User: What surface does the nanobody cover on its target, the ATP synthase epsilon chain?

Target: MLKIKIITKNKTIESNLEANSIIMPTTLGPAGVLNNHDNMVILLNVGIAVVECVNEKRKYLIKNGVCKILNNSITLLCDNCETKEEINIKQAKMDKEKYQKEVDQININKDEYQKSYKKLEEAKFKIMMMEN

Starting nanobody: QVQLVESGGGLVQSGDSLRLSCTASGRISRFAILGWYRQAPGKRRELVADIILEDILEYADSVKGRFTISRDNTKDTVYLQMNSLKPEDTAVYYCNAMTVYSSVSYWGKGTQVTVSS

Structure prediction before any mutation:
Amino acid sequence: MLKIKIITKNKTIESNLEANSIIMPTTLGPAGVLNNHDNMVILLNVGIAVVECVNEKRKYLIKNGVCKILNNSITLLCDNCETKEEINIKQAKMDKEKYQKEVDQININKDEYQKSYKKLEEAKFKIMMMEN
Amino acid sequence: QVQLVESGGGLVQSGDSLRLSCTASGRISRFAILGWYRQAPGKRRELVADIILEDILEYADSVKGRFTISRDNTKDTVYLQMNSLKPEDTAVYYCNAMTVYSSVSYWGKGTQVTVSS
């Protein structure tokens, strides 16, 4: 079985989660890891990581980070990681509307656009997390 | 393709310090993870410390506060400063390097550290 650790700079989200598989948002698209995967370092993108445990699925909103795979040990080192219980859906819906308007501004500069687009993307994933 | 050569091991007394060096035959700035592992007799190889994406540090609980990992990109070298050494730190210490999206990880041949009572 996989041994999964999920940590951020501030806290440990999961210290030793046993799982059959994990699907992660990577910079190369969604990637799945099963038992006996090759050793690898993977760059994480914003999205939803899904861990298949024995009797349940657990979901984590990942912002950015790194995944280290070594001998069935998987360590996700994330800038931020949120569970379903940590998401404020009302705030996420308000954020989506706010940042959609900002992204749609005619004279928005490149830096402002990228900042607002990233926040819009995060808000959309938060809503997606809660709708499953 | 990249060779890692460890140095600085030896026999020391409990409470002493040692500094291990790992010199790469190529640029260490290309690696996403640079680290130190150790293997004591009859035990599995375990993480000691690593540097991830140049500035994220990870330490085994048993060495926190005593060991410090660092890197010098101009010398293509990774260091492990080991303070307050204990007999249980006795092991072969291995340098490790990994790149993103590659199944190849690089290992040195190891350097022996022996800490006597």
């Amino acid at each position: 079985m996989l041994k999964i650790k999920i940590i951020t700079k501030n806290k440990t989200i999961e210290s030793n989660l046993e799982a059959n598989s994990i699907i992660m948002p990577t910079t190369l698209g969604p990637a799945g890891v099963l038992n006996n995967h090759d050793n690898m370092v993977i760059l994480l993108n914003v999205g939803i990581a899904v861990v298949e445990c024995v009797n349940e699925k657990r979901k984590y909103l990942i912002k950015n980070g790194v995944c280290k795979i070594l001998n069935n040990s998987i360590t996700l080192l994330c800038d931020n990681c949120e569970t379903k219980e940590e998401i404020n859906i009302k705030q996420a819906k308000m954020d989506k509307e706010k940042y959609q308007k900002e992204v749609d501004q005619i004279n928005i500069n490149k830096d402002e656009y990228q900042k607002s687009y990233k926040k819009l993307e995060e808000a959309k994933f938060k809503i997606m997390m809660m709708e499953n | 393709q990249v060779q890692l050569v460890e140095s600085g091991g030896g026999l020391v007394q409990s409470g002493d310090s040692l500094r291990l060096s790992c010199t790469a035959s190529g640029r260490i700035s290309r690696f996403a993870i640079l680290g130190w592992y150790r293997q004591a007799p009859g035990k599995r190889r375990e993480l000691v410390a690593d540097i991830i994406l140049e500035d994220i540090l990870e330490y085994a609980d048993s060495v926190k506060g005593r060991f410090t990992i660092s890197r010098d990109n101009t010398k293509d070298t990774v260091y492990l400063q080991m303070n307050s050494l204990k007999p249980e730190d006795t092991a072969v210490y291995y340098c490790n390097a990994m790149t993103v999206y590659s199944s190849v990880s690089y290992w040195g041949k190891g350097t022996q550290v022996t800490v006597s009572s």

Expert: It covers several strands and adjoining loops, mixing hydrophobic and polar side chains. All structures and outcomes here come from computation, not experiment. Residues are numbered sequentially along each chain, without an antibody scheme.

User: What about threonine in place of the binder's Glu58, in CDR2, and glycine in place of Ser103, in CDR3?

Expert: The starting design, our baseline, has no reliable pose, so neither residue has known contacts. The pair is predicted to be harmful, and the pose stays uncertain.

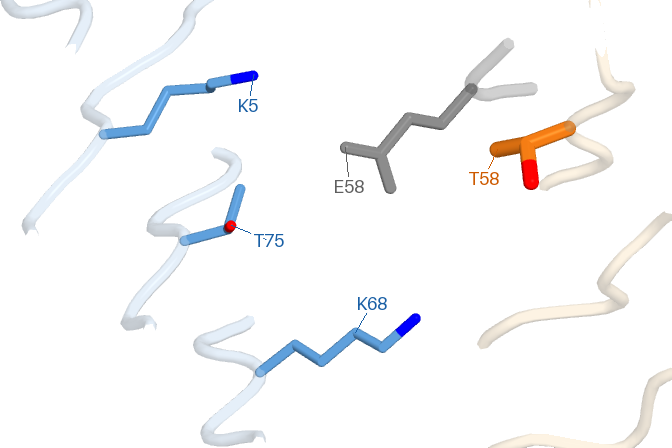
Glu58 to threonine near target Lys5, Lys68 and Thr75, with the old side chain gray, the new orange and target residues blue. Here and below, any dashes link polar atoms that lie close in one sampled model; the description keeps to bonds found in a majority of the models.

User: And arginine in place of Glu58?

Expert: This reverses the charge of a residue with no established partner. The design is predicted to bind worse, again without a dependable pose.

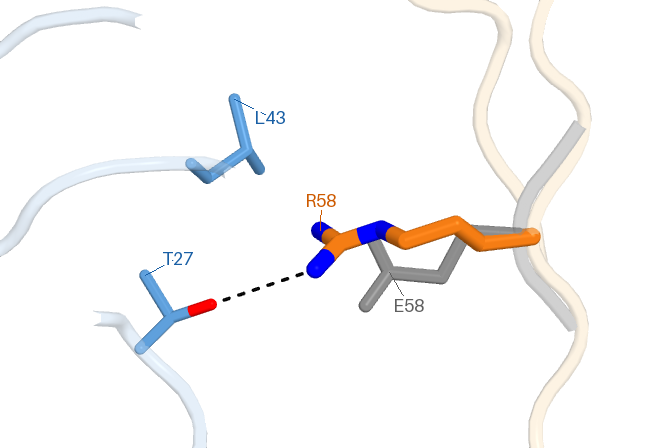
Glu58 to arginine near target Thr27 and Leu43, with the old binder laid onto the new pose.

User: Proline in place of Ile33, in CDR1?

Expert: The isoleucine's contacts are unknown. The modelled interaction gets weaker, and no pose settles. Proline restricts the backbone, which may not suit this loop.

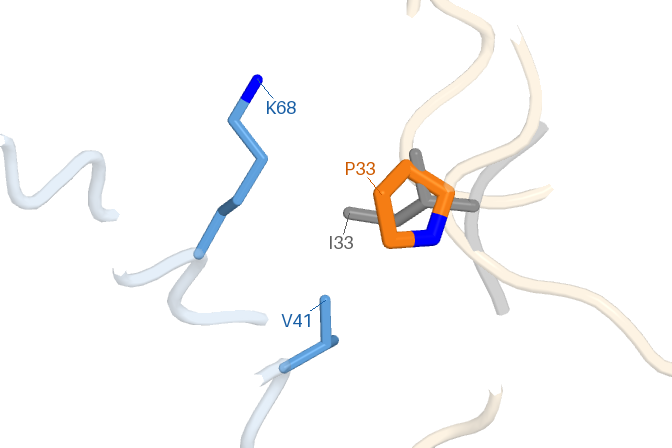
Ile33 to proline near target Val41 and Lys68.

User: Tyrosine in place of Val100, in CDR3?

Expert: The valine has no assignable contacts either. The larger aromatic residue is predicted to be harmful, with no trustworthy structure to say why.

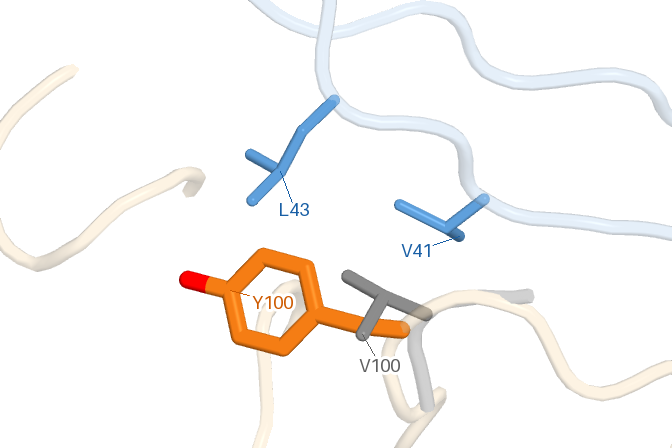
Val100 to tyrosine near target Val41 and Leu43.

User: Serine in place of Asp50, in CDR2?

Expert: This removes a negative charge whose partners are undefined. Predicted binding is worse, and the placement remains unresolved.

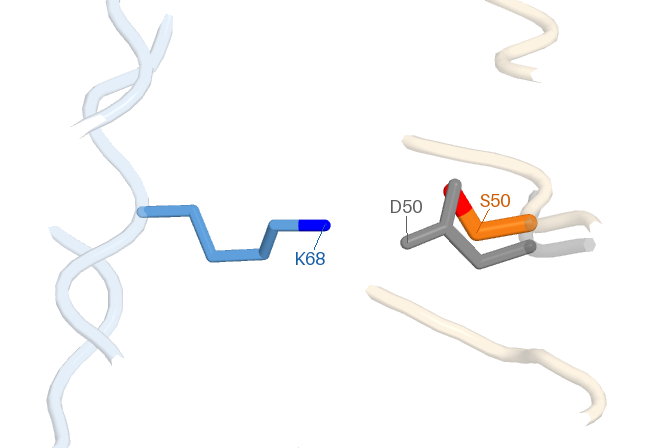
Asp50 to serine near target Lys68.

User: Leucine in place of Ile33?

Expert: Ile33 still has no defined contacts. The mutation is predicted to be helpful, and this design becomes the baseline. A reliable pose emerges, with Leu33 against the target's Val41 and Lys68. Leucine branches farther from the backbone, which may fit this spot better.

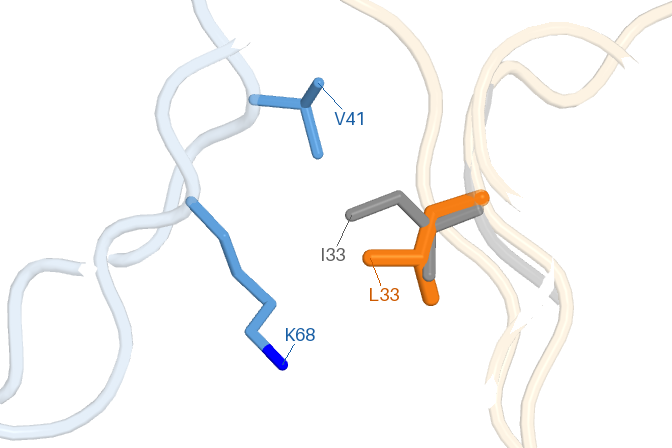
Ile33 to leucine near target Val41 and Lys68.

User: What about tryptophan in place of both Glu58 and Tyr101?

Expert: Glu58 forms salt bridges with the target's Lys5 and Lys68 and touches Leu77. Tyr101, in CDR3, hydrogen-bonds to the target's Thr27 and the backbones of Val41 and Leu43, and rests against Leu28, Ile42 and Leu43. The modelled interaction gets much weaker, and the pose becomes uncertain. Lost charge pairing or added bulk could be responsible.

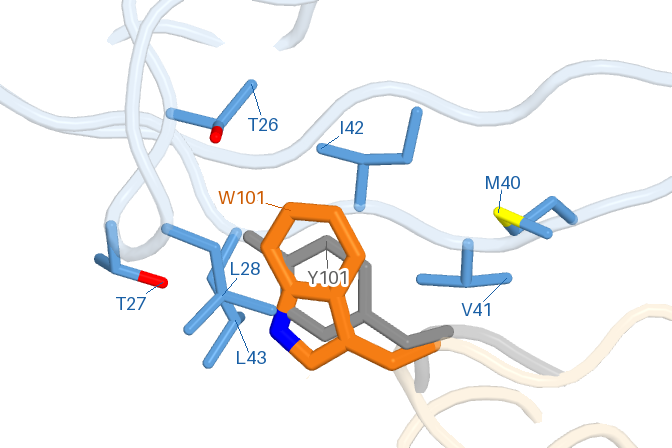
Tyr101 to tryptophan near target Thr27, Leu28, Val41 and Leu43.

User: Arginine in place of Tyr101, alone?

Expert: The tyrosine has those same hydrogen bonds and packing contacts. This design is predicted to bind far worse and has no settled pose. A long, charged side chain probably suits this partly hydrophobic site poorly.

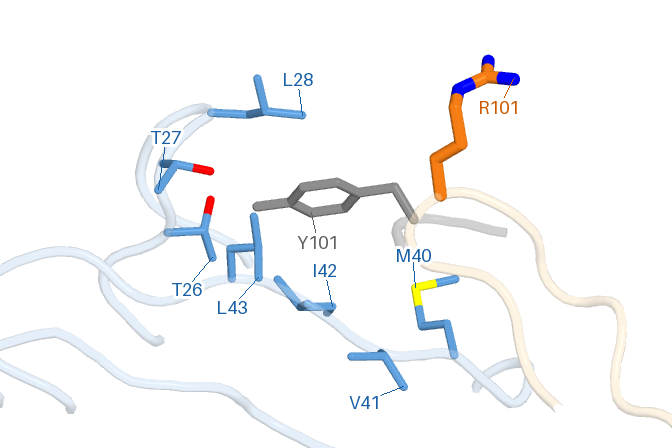
Tyr101 to arginine near target Thr27, Leu28, Val41 and Leu43.

User: Leucine in place of Ile52, in CDR2, with asparagine in place of Tyr101?

Expert: Ile52 lies against the target's Val66 and Leu77, while Tyr101 sits by Thr27 and Leu28. The modelled interaction gets much stronger, and both mutations enter the baseline.

Leu52 keeps the isoleucine's contacts and adds Lys68. Asn101 still bonds to Thr27 and the backbones of Val41 and Leu43, and touches Leu28, but gives up packing against Ile42 and Leu43. The binder's Tyr37 loses the target's Lys68 and Leu70, and its Leu53 loses Leu43. A compact polar residue may seat more easily at 101, though neither mutation can be credited separately.

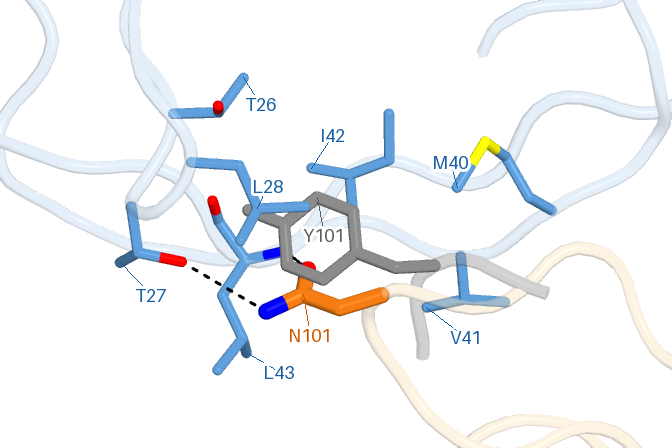
Tyr101 to asparagine near target Thr27, Leu28, Val41 and Leu43.

User: Methionine in place of Leu33, with leucine in place of Ile56, in CDR2?

Expert: Leu33 touches the target's Val41, Lys68 and Leu70, and Ile56 touches Ile7 and Leu77. The pair is predicted to be very harmful, leaving no dependable pose. Both stay hydrophobic, so shape probably matters at one or both sites.

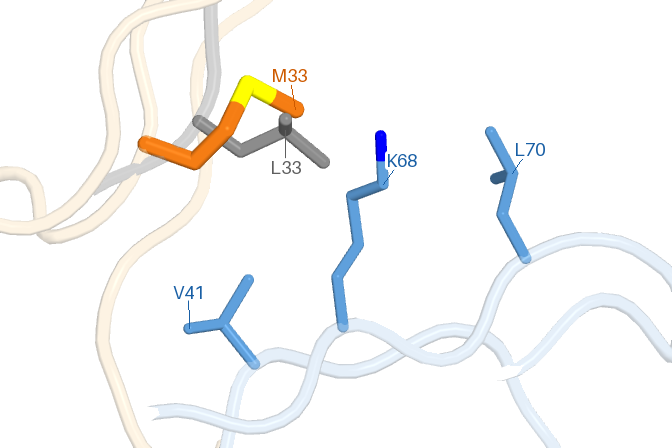
Leu33 to methionine near target Val41, Lys68 and Leu70.

User: Lysine in place of Val100?

Expert: Val100 leans on the target's Leu43. Predicted binding is far worse, and the pose no longer holds. A long, charged residue is probably unwelcome beside that leucine.

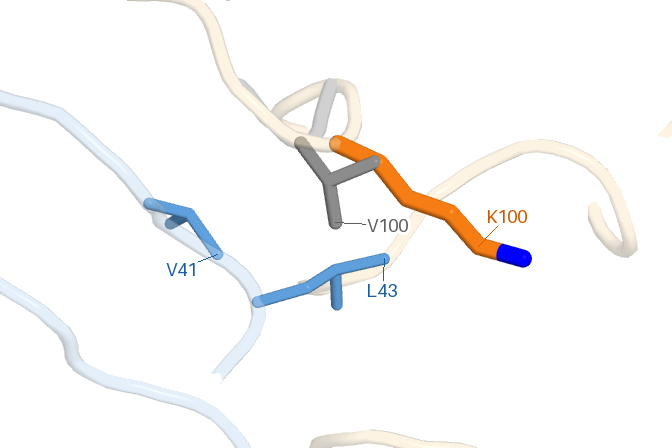
Val100 to lysine near target Val41 and Leu43.

User: Leucine in place of Ile28, in CDR1, with alanine in place of Val100?

Expert: The binder's Ile28 makes no consistent contact, and Val100 touches the target's Leu43. The pair is predicted to be harmless but no real gain, so the baseline stays. The new leucine also lacks a steady partner, Ala100 still reaches Leu43, and the binder's Asp55 gains a salt bridge with the target's Lys9. A small nonpolar residue seems sufficient at 100.

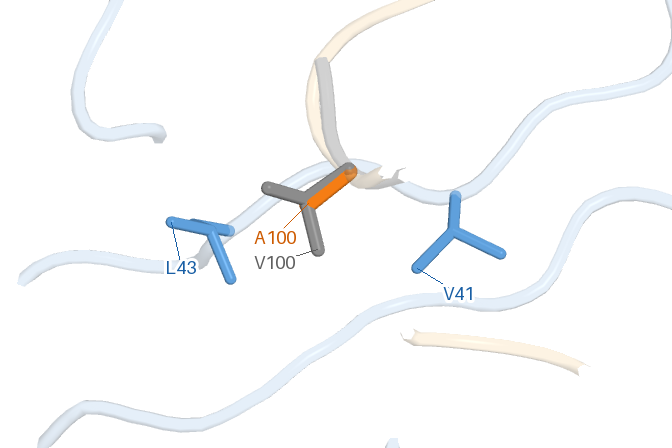
Val100 to alanine near target Val41 and Leu43.

User: Glutamine in place of Ser102, in CDR3?

Expert: The serine only grazes the target's Asn39, Met40 and Val41. The modelled interaction gets much weaker, with no reliable pose. There may be little room for a longer side chain.

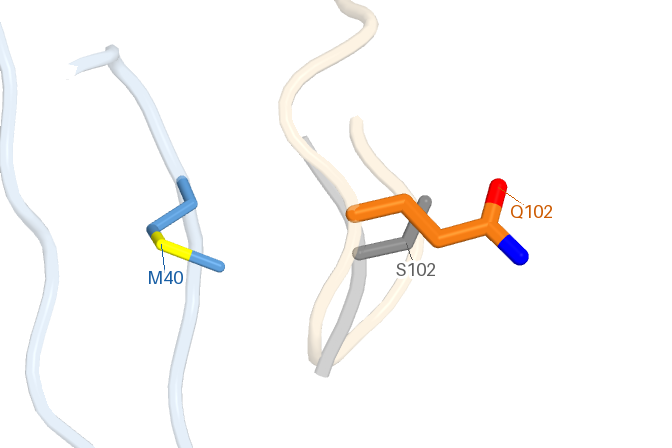
Ser102 to glutamine near target Met40.

User: Tyrosine in place of Glu58?

Expert: In this baseline, Glu58 pairs with the target's Lys68. The mutation is predicted to be very harmful, and the placement turns uncertain. Like every other replacement tried here, it removes the negative charge, which probably matters.

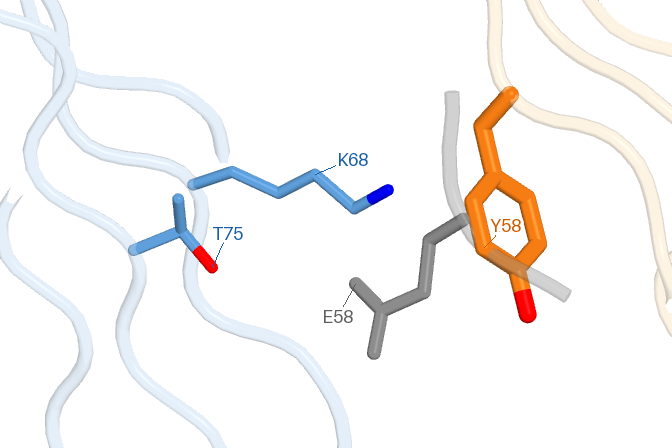
Glu58 to tyrosine near target Lys68 and Thr75.

User: Proline in place of Leu57, in CDR2, with leucine in place of Val100?

Expert: Leu57 has no steady partner, while Val100 touches the target's Leu43. This design is predicted to bind worse. The nanobody sits differently, with Leu100 against the target's Lys9, Gly65, Leu77, Cys78 and Asp79, and Pro57 without a consistent contact. Either added bulk or a stiffer backbone could disfavor the previous pose.

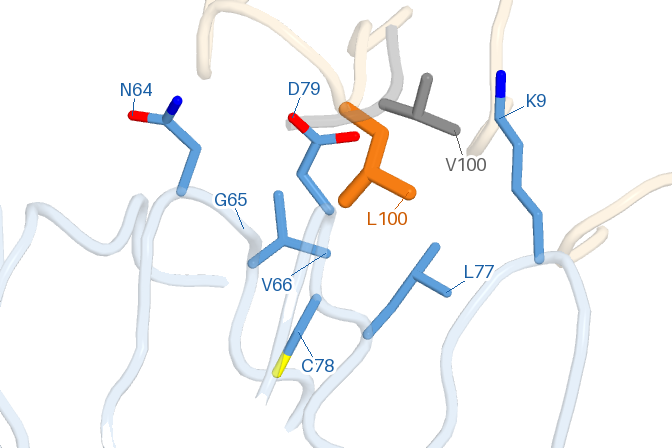
Val100 to leucine near target Lys9, Gly65, Leu77, Cys78 and Asp79, with the old binder laid onto the new pose.

User: Isoleucine in place of Leu33, with tyrosine in place of Asn101?

Expert: Leu33 touches the target's Val41, Lys68 and Leu70, and Asn101 bonds to Thr27, Val41 and Leu43 while touching Leu28. Restoring both starting residues is predicted to be very harmful, and no clear pose survives. That agrees with the earlier preference for leucine at 33 but does not isolate position 101.

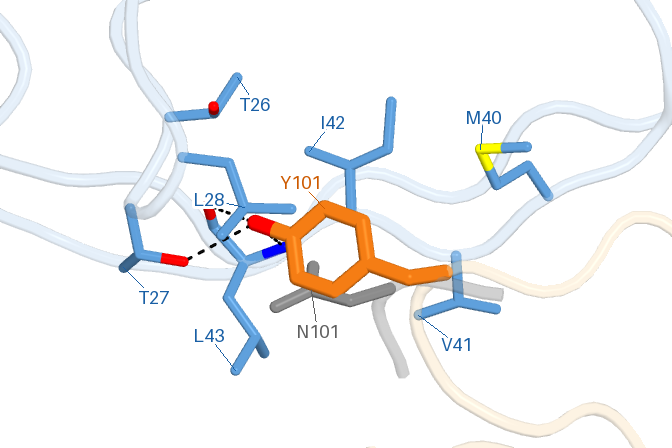
Asn101 to tyrosine near target Thr27, Leu28, Val41 and Leu43.

User: Tyrosine in place of Ile56?

Expert: Ile56 rests on the target's Ile7 and Leu77. The design is predicted to bind better and becomes the baseline. Tyr56 has the same partners, so its broad ring may simply cover them more fully.

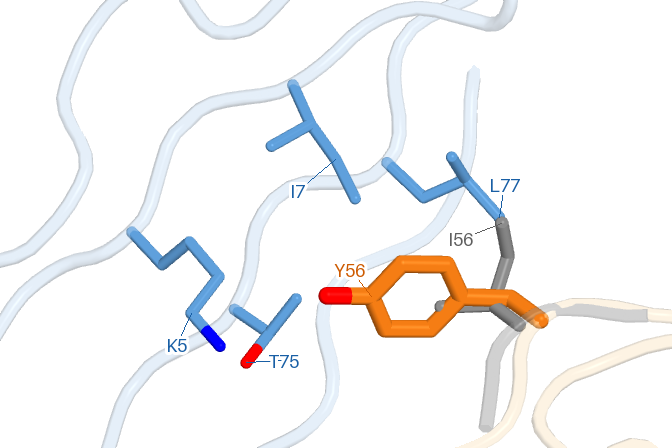
Ile56 to tyrosine near target Lys5, Ile7, Thr75 and Leu77.

User: Glycine in place of Tyr56?

Expert: The ring lies across the target's Ile7 and Leu77. Without it, the modelled interaction gets much weaker. Gly56 hardly reaches either residue, and the pose shifts. The binder's Met98 gains contact with the target's Val41, but Ala32 loses it, and Glu58 loses its salt bridge with Lys5. This patch apparently needs a substantial side chain.

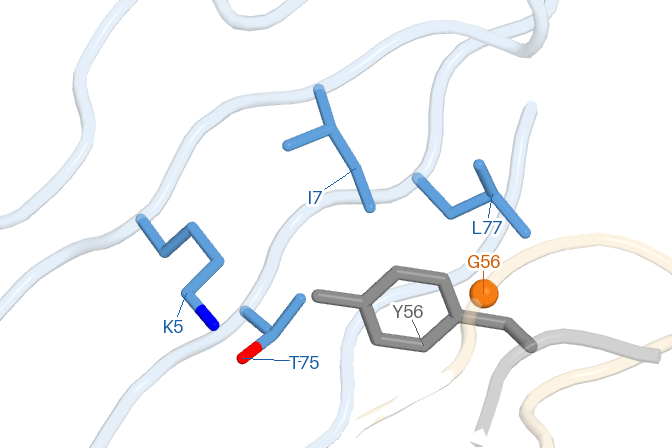
Tyr56 to glycine near target Lys5, Ile7, Thr75 and Leu77.

User: Which design is best overall, and what does this target want?

Expert: The best carries Leu33, Leu52, Tyr56 and Asn101. It is predicted to bind far better than the start, with a confidently modelled interface.

Final nanobody: QVQLVESGGGLVQSGDSLRLSCTASGRISRFALLGWYRQAPGKRRELVADILLEDYLEYADSVKGRFTISRDNTKDTVYLQMNSLKPEDTAVYYCNAMTVNSSVSYWGKGTQVTVSS

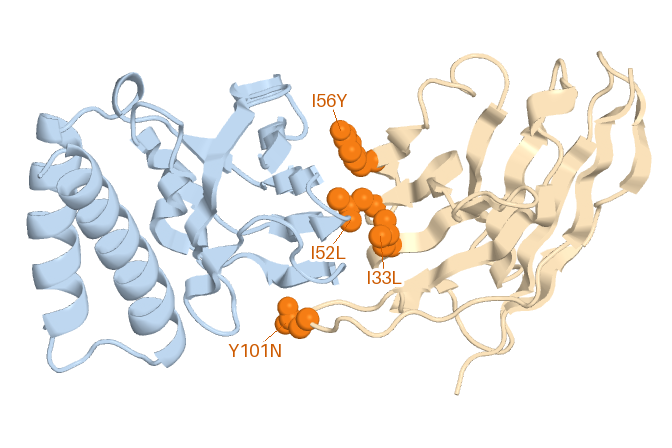
The final complex, with the target pale blue, the binder pale orange and side chains that differ from the start as orange spheres.

The predictions favor hydrophobic cover for the target's strands: leucine at binder position 33 against Val41 and Lys68, leucine at 52 against Val66, Lys68 and Leu77, and tyrosine at 56 over Ile7 and Leu77. The binder's Ala32, Leu53 and Met98 add packing against Val41, Val66 and the Asn39–Met40 stretch, respectively.

They also favor acidic residues at 50 and 58, both pairing with the target's Lys68 and Glu58 also with Lys5. In CDR3, they favor a small nonpolar residue at 100 beside the target's Leu43, serine at 102, and asparagine at 101, which bonds to Thr27 and the target backbone, though its benefit appears only together with Leu52.

They argue against removing either acidic charge, proline at 33, glycine at 56, lysine or tyrosine at 100, arginine at 101 and glutamine at 102.